Designing a minibinder against a YjbF family lipoprotein from Gammaproteobacteria

Target sequence: MGKQAAAIPYASVNLSIGRAGGLLILAEKTDDLTFWQSSTRETVVFRDGYLASTQGLQGNLLYSRMGDGQSGPMALWRVADNGQTLHYAVERGWRDAKGNTHAAQGEASFECEAEPEPRELPLTTLDLTRCVESVAWTDGAKTRSVVWREPATGRIWAGDVAAWPGGLRVTWDVARPWW

Starting binder sequence: SLFEEFFEENKDLLEDEDLLKEIIEEEIEEGLEKEIQRALIILSIAEKNPEKFKENRKILKERFGIEVADSYLER

Predicted complex (target, then binder):
């Protein structure tokens, strides 16, 4: 993993979805979105470094709305850096492998550990804060997602996310950042 | 319509109108945010017509705020 990332001079993430995994390379970006592609065009979309959408997989996350939808996760999560648990509404929509579209609503809580810990990444080791997003969905399901954030900036260097209730588990580590 | 909007905003970037229509039809997905759909259409144009797309890189950044990565253009 680290050797492959070291040989590639482009922004990249090491990402797994279920049993599949590999190095994804940045294909394009906007102010708040980044688009990461495998060699076979599986595409993962991040908003502020957090999972927003996927394309080209058997099931795909279409959207992830957080709070009132006006701010991305970086702005939303600033309060949690003071040790407070943050609460917000979430909605996610997805298309399953059969092509059927679904949506679910839930209530998230987001909380960060007080002290950063060293985390090994593909090309470096950084002190990162472990934060957990716990969602209680209205149908009774629960999911937990974890992000590891740089303390000074809130930038997400790693994630382990439940894409939707009962669905894909997406894990990633940033090798070369886009910032 | 969403199709007509994407066609109009990209027709000066890809002269083959039939190819552009095909790309837009393949990439439109109900439930995706419009900004994401636009970016995916741009990537599909780049994949199917890389020589023309390199000419348009500056326009894409100025018009849409979309920056296509060097790694994608060097494929």
């Amino acid at each position: 993993m680290g050797k492959q990332a070291a040989a590639i001079p482009y922004a990249s993430v090491n990402l797994s979805i279920g049993r599949a995994g590999g190095l994804l390379i940045l294909a394009e970006k906007t102010d708040d979105l980044t688009f990461w592609q495998s060699s076979t065009r599986e595409t993962v979309v991040f908003r502020d470094g957090y999972l927003a959408s996927t394309q080209g997989l058997q099931g795909n996350l279409l959207y992830s709305r957080m709070g009132d939808g006006q701010s991305g996760p970086m702005a939303l999560w600033r309060v949690a850096d003071n040790g407070q648990t943050l609460h917000y509404a979430v909605e996610r929509g997805w298309r399953d492998a059969k092509g059927n579209t679904h949506a679910a609503q839930g209530e998230a809580s987001f909380e960060c550990e007080a002290e950063p810990e060293p985390r090994e990444l593909p090309l470096t080791t950084l002190d990162l804060t472990r934060c957990v997003e716990s969602v209680a969905w209205t149908d009774g399901a629960k999911t937990r997602s974890v992000v590891w954030r740089e303390p000074a900036t809130g930038r997400i260097w790693a994630g382990d996310v439940a894409a939707w209730p009962g669905g894909l588990r997406v894990t990633w580590d940033v090798a070369r950042p886009w910032w | 319509s969403l199709f007509e909007e994407f066609f109009e905003e990209n027709k000066d970037l890809l002269e083959d109108e039939d190819l552009l229509k095909e790309i837009i039809e393949e990439e439109i997905e109900e439930g995706l945010e419009k900004e994401i759909q636009r970016a995916l259409i741009i990537l599909s144009i780049a994949e199917k017509n890389p020589e023309k797309f390199k000419e348009n890189r500056k326009i894409l950044k100025e018009r849409f705020g979309i920056e296509v990565a060097d790694s994608y253009l060097e494929r």

All structures and outcomes here were predicted by computation, and none was tested experimentally.

1. The first round combined E27->Y, E35->F and E74->K. Binder E27 had no stable contact, E35 hydrogen-bonded to target T30 and touched L33 near the like-charged D32, and binder E74 hydrogen-bonded to target Y10. The predicted verdict on binding was a large loss. The variant could not be placed reliably, so the cause was unclear. The starting sequence remained the best design so far.

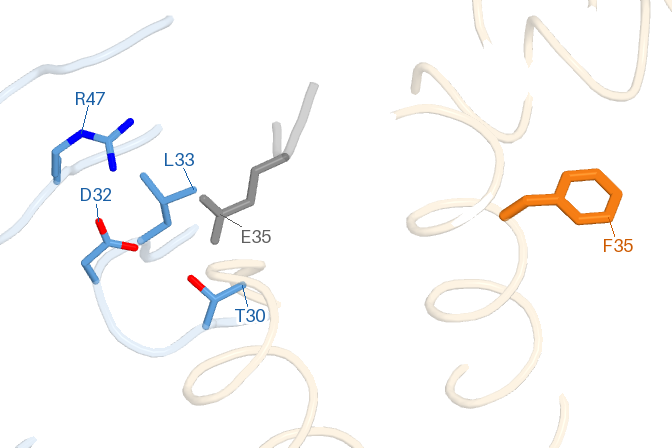
E35->F, overlaid on the earlier pose near target T30, D32, L33 and R47, with the old side chain gray, the new one orange and target residues blue. Here and below, any dashes link polar atoms that lie close in one sampled model; a bond that most other predictions lack is treated as absent in the text.

2. This round made S44->E and V68->I. Binder S44, in helix 3, grazed target R41, and loop residue V68 rested against target E28. Our calculations indicated that the pair disfavored complex formation. Binder E44 found no stable partner, despite the nearby arginine, while I68 still touched target E28. The contacts did not explain the loss, and both were dropped.

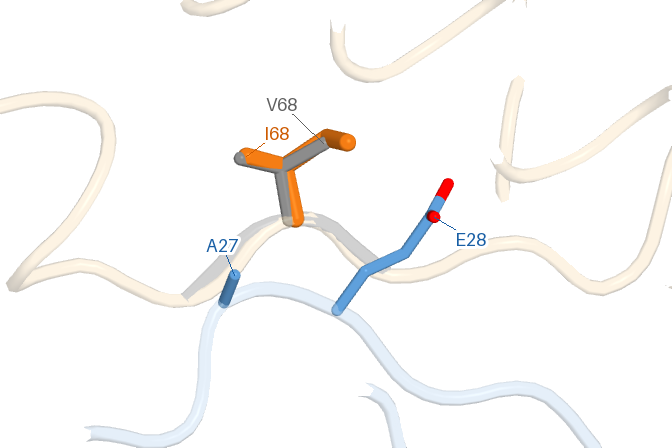
V68->I beside target A27 and E28.

3. Next came E29->Y, E30->Q and I36->M. Binder loop residue E29 lay against target L62 and formed a salt bridge with R95, both of which binder E30 brushed. Binder I36, in helix 3, touched target F35 and V45. In the model, these substitutions reduced binding. Binder Y29 lost its contacts, Q30 made a backbone hydrogen bond to target R95, and binder M36 shifted to target L33 and S53. Losing the charge pair or the isoleucine's hydrophobic fit may have mattered. None was kept.

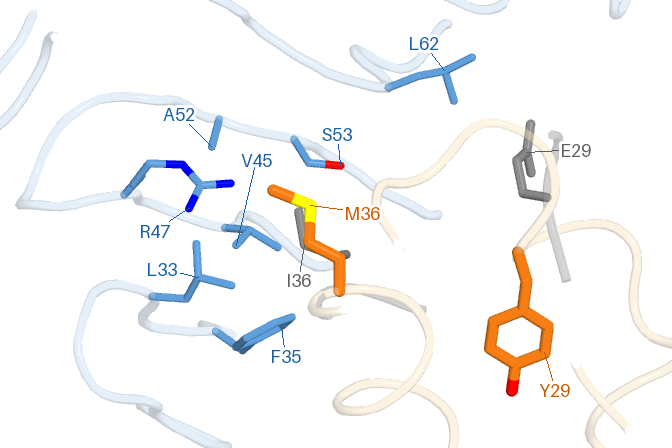
I36->M and E29->Y among target L33, F35, V45, R47, S53 and L62.

4. A39->Y and L40->R altered neighbors in helix 3. Both had touched target F35, and binder L40 also met target Q55. There was reason to expect much weaker binding. Binder Y39 spread across target E28, T30, L33 and F35, while binder R40 left that phenylalanine and hydrogen-bonded to target S53, Q55 and the T54 backbone. The new contacts apparently could not replace a close nonpolar fit, and the pair was discarded.

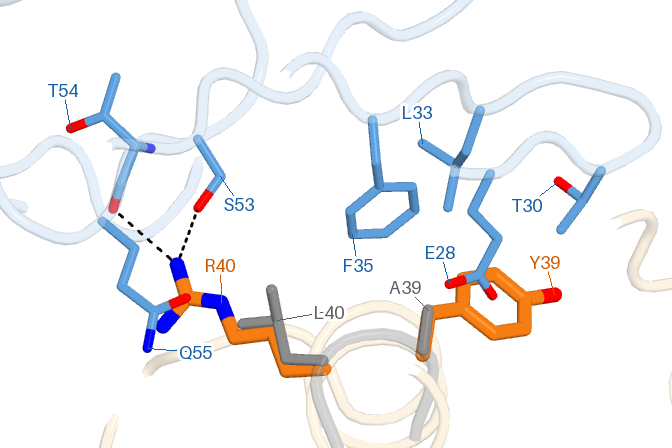
L40->R and A39->Y with target E28, T30, L33, F35, S53 and Q55.

5. This round introduced E35->Y, L43->N and D70->E. Binder E35 sat by target T30, D32 and L33, binder L43 covered target A27 and E28, and binder D70 skimmed target Y10. With these engineered in, the binder was predicted to be a far looser partner. No trustworthy pose emerged, and none was retained. Making the leucine polar or removing the acid at 35 could each have contributed.

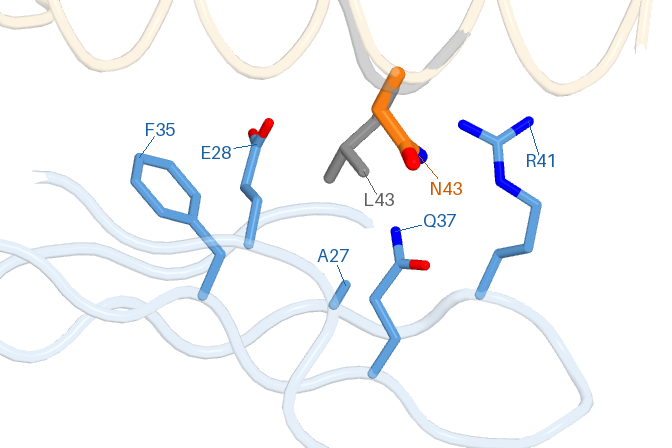
L43->N, overlaid on the earlier pose near target A27, E28, F35, Q37 and R41.

6. The substitutions were E27->R, I66->M and E74->N. Binder E27 had no lasting partner, loop residue I66 touched target E28, and binder E74 hydrogen-bonded to target Y10. The computed verdict on binding was essentially no change. Binder R27 stayed free, M66 reached target T30 as well as E28, and binder N74 kept the hydrogen bond, which evidently needed no charge. The best design so far stood.

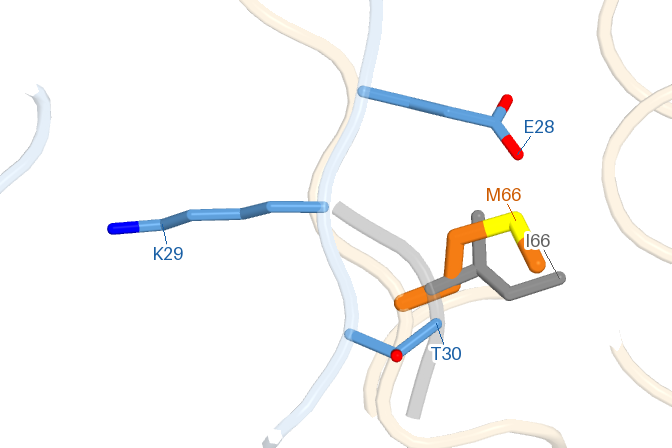
I66->M beside target E28, K29 and T30.

7. E29->Q and E35->R replaced two binder acids, the first paired with target R95 and the second hydrogen-bonded to target T30 near D32. Our calculations indicated that they strongly disfavored complex formation. Binder R35 formed a salt bridge with target D32 but also approached target R47, which lost its bridge to binder E33. Binder Q29 disengaged, and L32 left target L62. Relieving one repulsion seemingly created another while charge pairs were lost. Both were dropped.

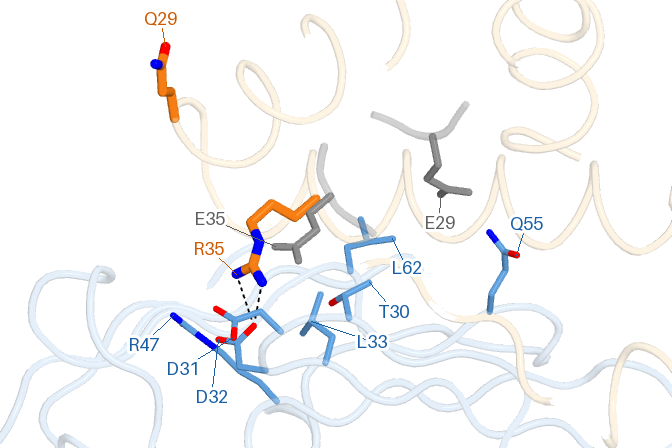
E35->R and E29->Q with target T30, D32, L33, R47, Q55 and L62.

8. This round combined E27->D, E30->Y and A39->R. Binder E27 was unengaged, E30 lightly met target L62 and R95, and binder A39 sat against target F35. Their predicted effect was to reduce binding sharply. Binder D27 gained a backbone hydrogen bond to target Q55, binder Y30 remained marginal, and R39 extended over target E28, T30 and F35. As in round 4, bulk at 39 may have disturbed the seating of the helix. None was kept.

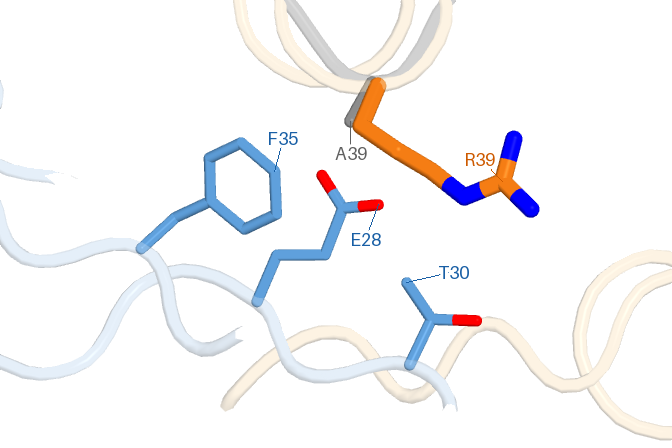
A39->R with target E28, T30 and F35.

9. A39->S and E74->D changed the binder residues touching target F35 and Y10, respectively. There was reason to expect binding neither stronger nor weaker. Both contacts survived, including the hydrogen bond to the tyrosine. Serine was probably small enough to stand in for alanine, but the pair offered no advantage and was not adopted.

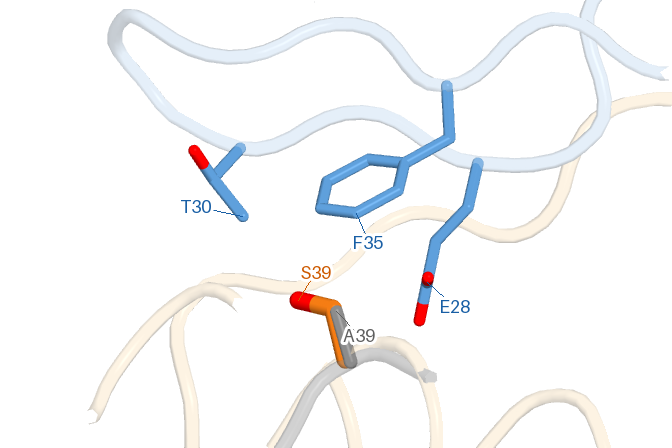
A39->S with target E28, T30 and F35.

10. Next were E29->D, E30->L and A39->E. Binder E29 engaged target L62 and R95, binder E30 skirted them, and A39 touched target F35. So modified, the binder was modelled as a looser partner. Binder D29 preserved the salt bridge, L30 made no stable contact, and E39 reached target T30 and the like-charged E28 while still touching F35. Crowding and repulsion there were plausible causes, and the set was discarded.

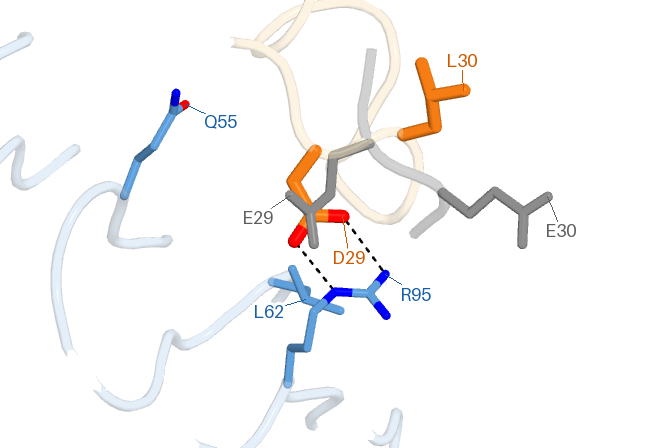
E29->D and E30->L near target Q55, L62 and R95.

11. This round paired N10->S with E35->D. Binder N10, in helix 1, had no stable target contact, while E35 hydrogen-bonded to target T30 and touched L33. The predicted verdict on binding was a gain. Binder D35 gave up the hydrogen bond but formed a salt bridge with target R47, staying near D32 and L33. That bridge may have helped, although an indirect effect of binder S10, still off the interface, was not excluded. This became the best design so far.

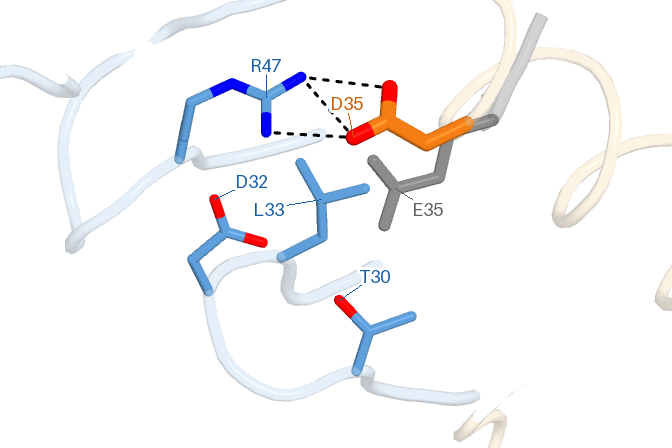
E35->D with target T30, D32, L33 and R47.

12. To that design were added D35->E, E47->Y and L60->A. Binder D35 formed a salt bridge with target R47, binder E47 formed one with target R41, and binder L60, in helix 4, lay off the interface. Our calculations indicated that the set favored complex formation. Both residues lost their bridges, so neither bridge was essential, and binder A60 remained unengaged. Binder Y47 lay against target R41, a contact that suits aromatic rings. Binder Y72 gained a hydrogen bond to target Q37, and binder E30 a backbone one to target R95. No single substitution could be credited, and all were carried forward with S10.

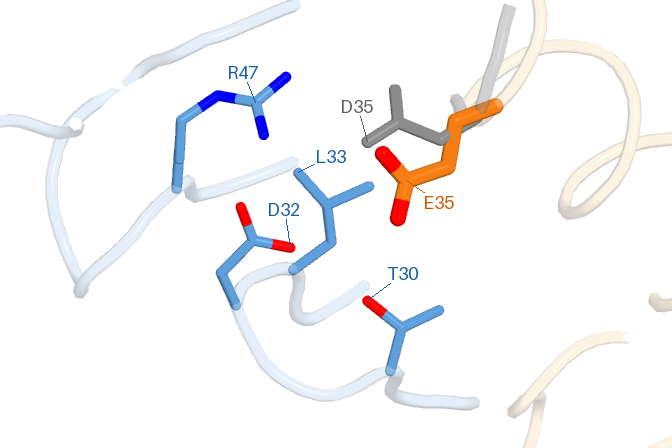
D35->E with target T30, D32, L33 and R47.

13. A69->F and S71->E altered the binder's C-terminal loop. Binder A69 touched target A27 and paired with it backbone to backbone, while binder S71 touched target Y10 and hydrogen-bonded to the L26 backbone. In the model, the pair left binding about as it was. Binder F69 kept the backbone pairing and spread over target L26, E28 and K29, whereas binder E71 retained only target Y10. Gains and losses may have cancelled, and neither was adopted.

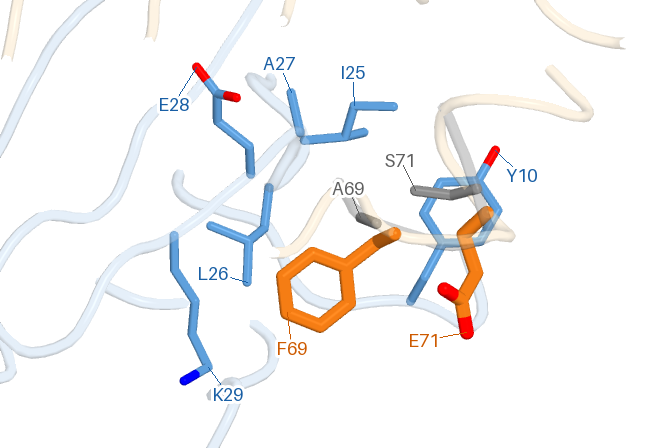
A69->F and S71->E with target Y10, L26, A27, E28 and K29.

14. This round made E29->D and Y47->W. Binder E29 engaged target L62 and R95, and binder Y47 rested on target R41. There was reason to expect little change in binding. Binder D29 kept the salt bridge but left target L62, and binder W47 still covered target R41, although binder I36 lost target L33 and V45. Either acid and either ring seemed acceptable, which suggested that round 10's loss came from its other substitutions. The best design so far was unchanged.

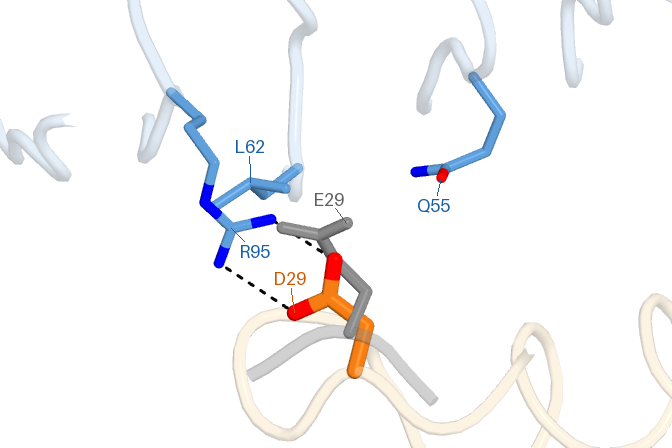
E29->D near target Q55, L62 and R95.

15. The substitutions were E27->I, E33->A and Y72->L. Binder E27 by now formed a salt bridge with target R41, and binder E33 one with target R47. Binder Y72 touched target A27 and hydrogen-bonded to Q37. With these engineered in, the binder was predicted to be a much looser partner. The pose shifted, and none of the replacements held a stable contact. Removing polar anchors at separate sites probably unseated the binder, and the set was dropped.

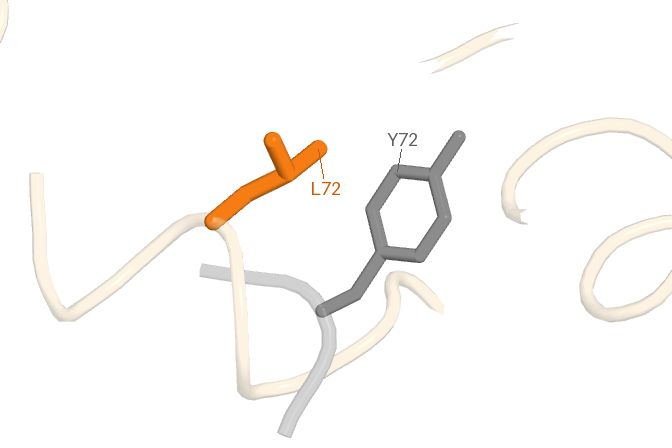
Y72->L, with the old binder overlaid on the new pose.

16. L32->N and S44->T changed a binder loop leucine that lay against target L62 and a helix 3 serine that grazed target R41. The computed verdict on binding was a large loss. The model gave no dependable placement, and neither was kept. Breaking the hydrophobic leucine pairing was a plausible cause, but both variants at position 44 had now accompanied losses.

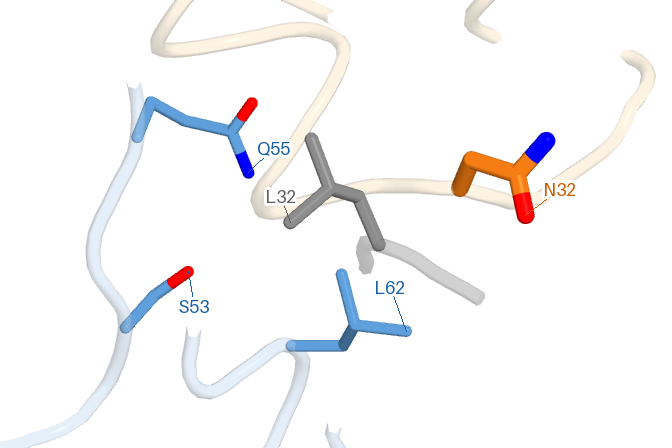
L32->N, overlaid on the earlier pose near target S53, Q55 and L62.

17. This round combined E35->I, L43->R and A69->S. Binder E35 touched target L33, binder L43 covered target A27, E28 and Q37, and binder A69 paired with the backbone of target A27. Our calculations indicated that the set strongly disfavored complex formation. The bound position was uncertain, and the variant was discarded. As in round 5, the acid at 35 and the leucine at 43 were lost together, so their effects could not be separated.

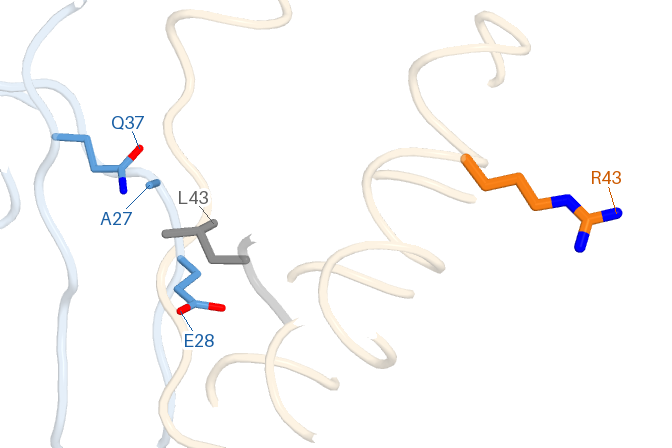
L43->R, overlaid on the earlier pose near target A27, E28 and Q37.

The best design overall came from round 12. It differed from the start by N10->S, E47->Y and L60->A, with position 35 restored to glutamate, and its interface was predicted with confidence.

Final binder sequence: SLFEEFFEESKDLLEDEDLLKEIIEEEIEEGLEKEIQRALIILSIAYKNPEKFKENRKIAKERFGIEVADSYLER

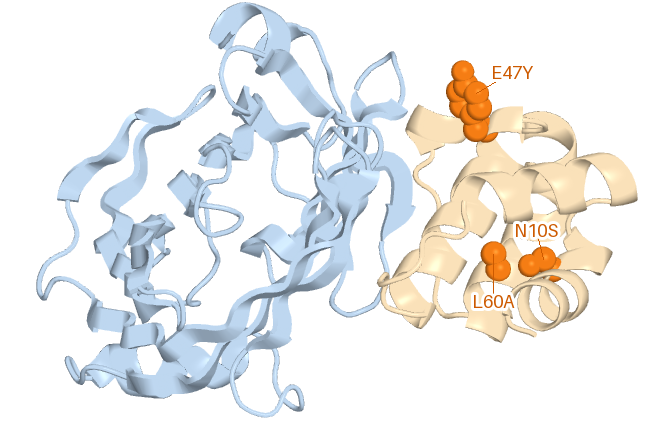
The final complex, with the target pale blue, the binder pale orange and side chains that differ from the start as orange spheres.

Because substitutions always came in groups, preferences at single positions remained inferences. The predictions favored a nonpolar face on binder helix 3, with I36, L40 and a small residue at 39 against target F35, and binder L43 over target A27, E28 and Q37. Binder L32 supplied a further hydrophobic contact with target L62.

Around this core, the predictions favored binder acids at 27, 29 and 33 facing target R41, R95 and R47, respectively. They also favored glutamate or aspartate at binder position 35, despite nearby target D32, and tyrosine or tryptophan at binder position 47 against target R41. In the C-terminal loop, binder E67 and A69 paired with the backbone of target K29 and A27, binder S71 met target Y10 and L26, and binder Y72 hydrogen-bonded to target Q37.

The changes to avoid, on these predictions, were large or charged side chains at binder position 39, polar replacements for L32, L40 or L43, loss of the acid at 29 or 35, and removal of several polar anchors at once. Added contacts alone did not ensure better predicted binding.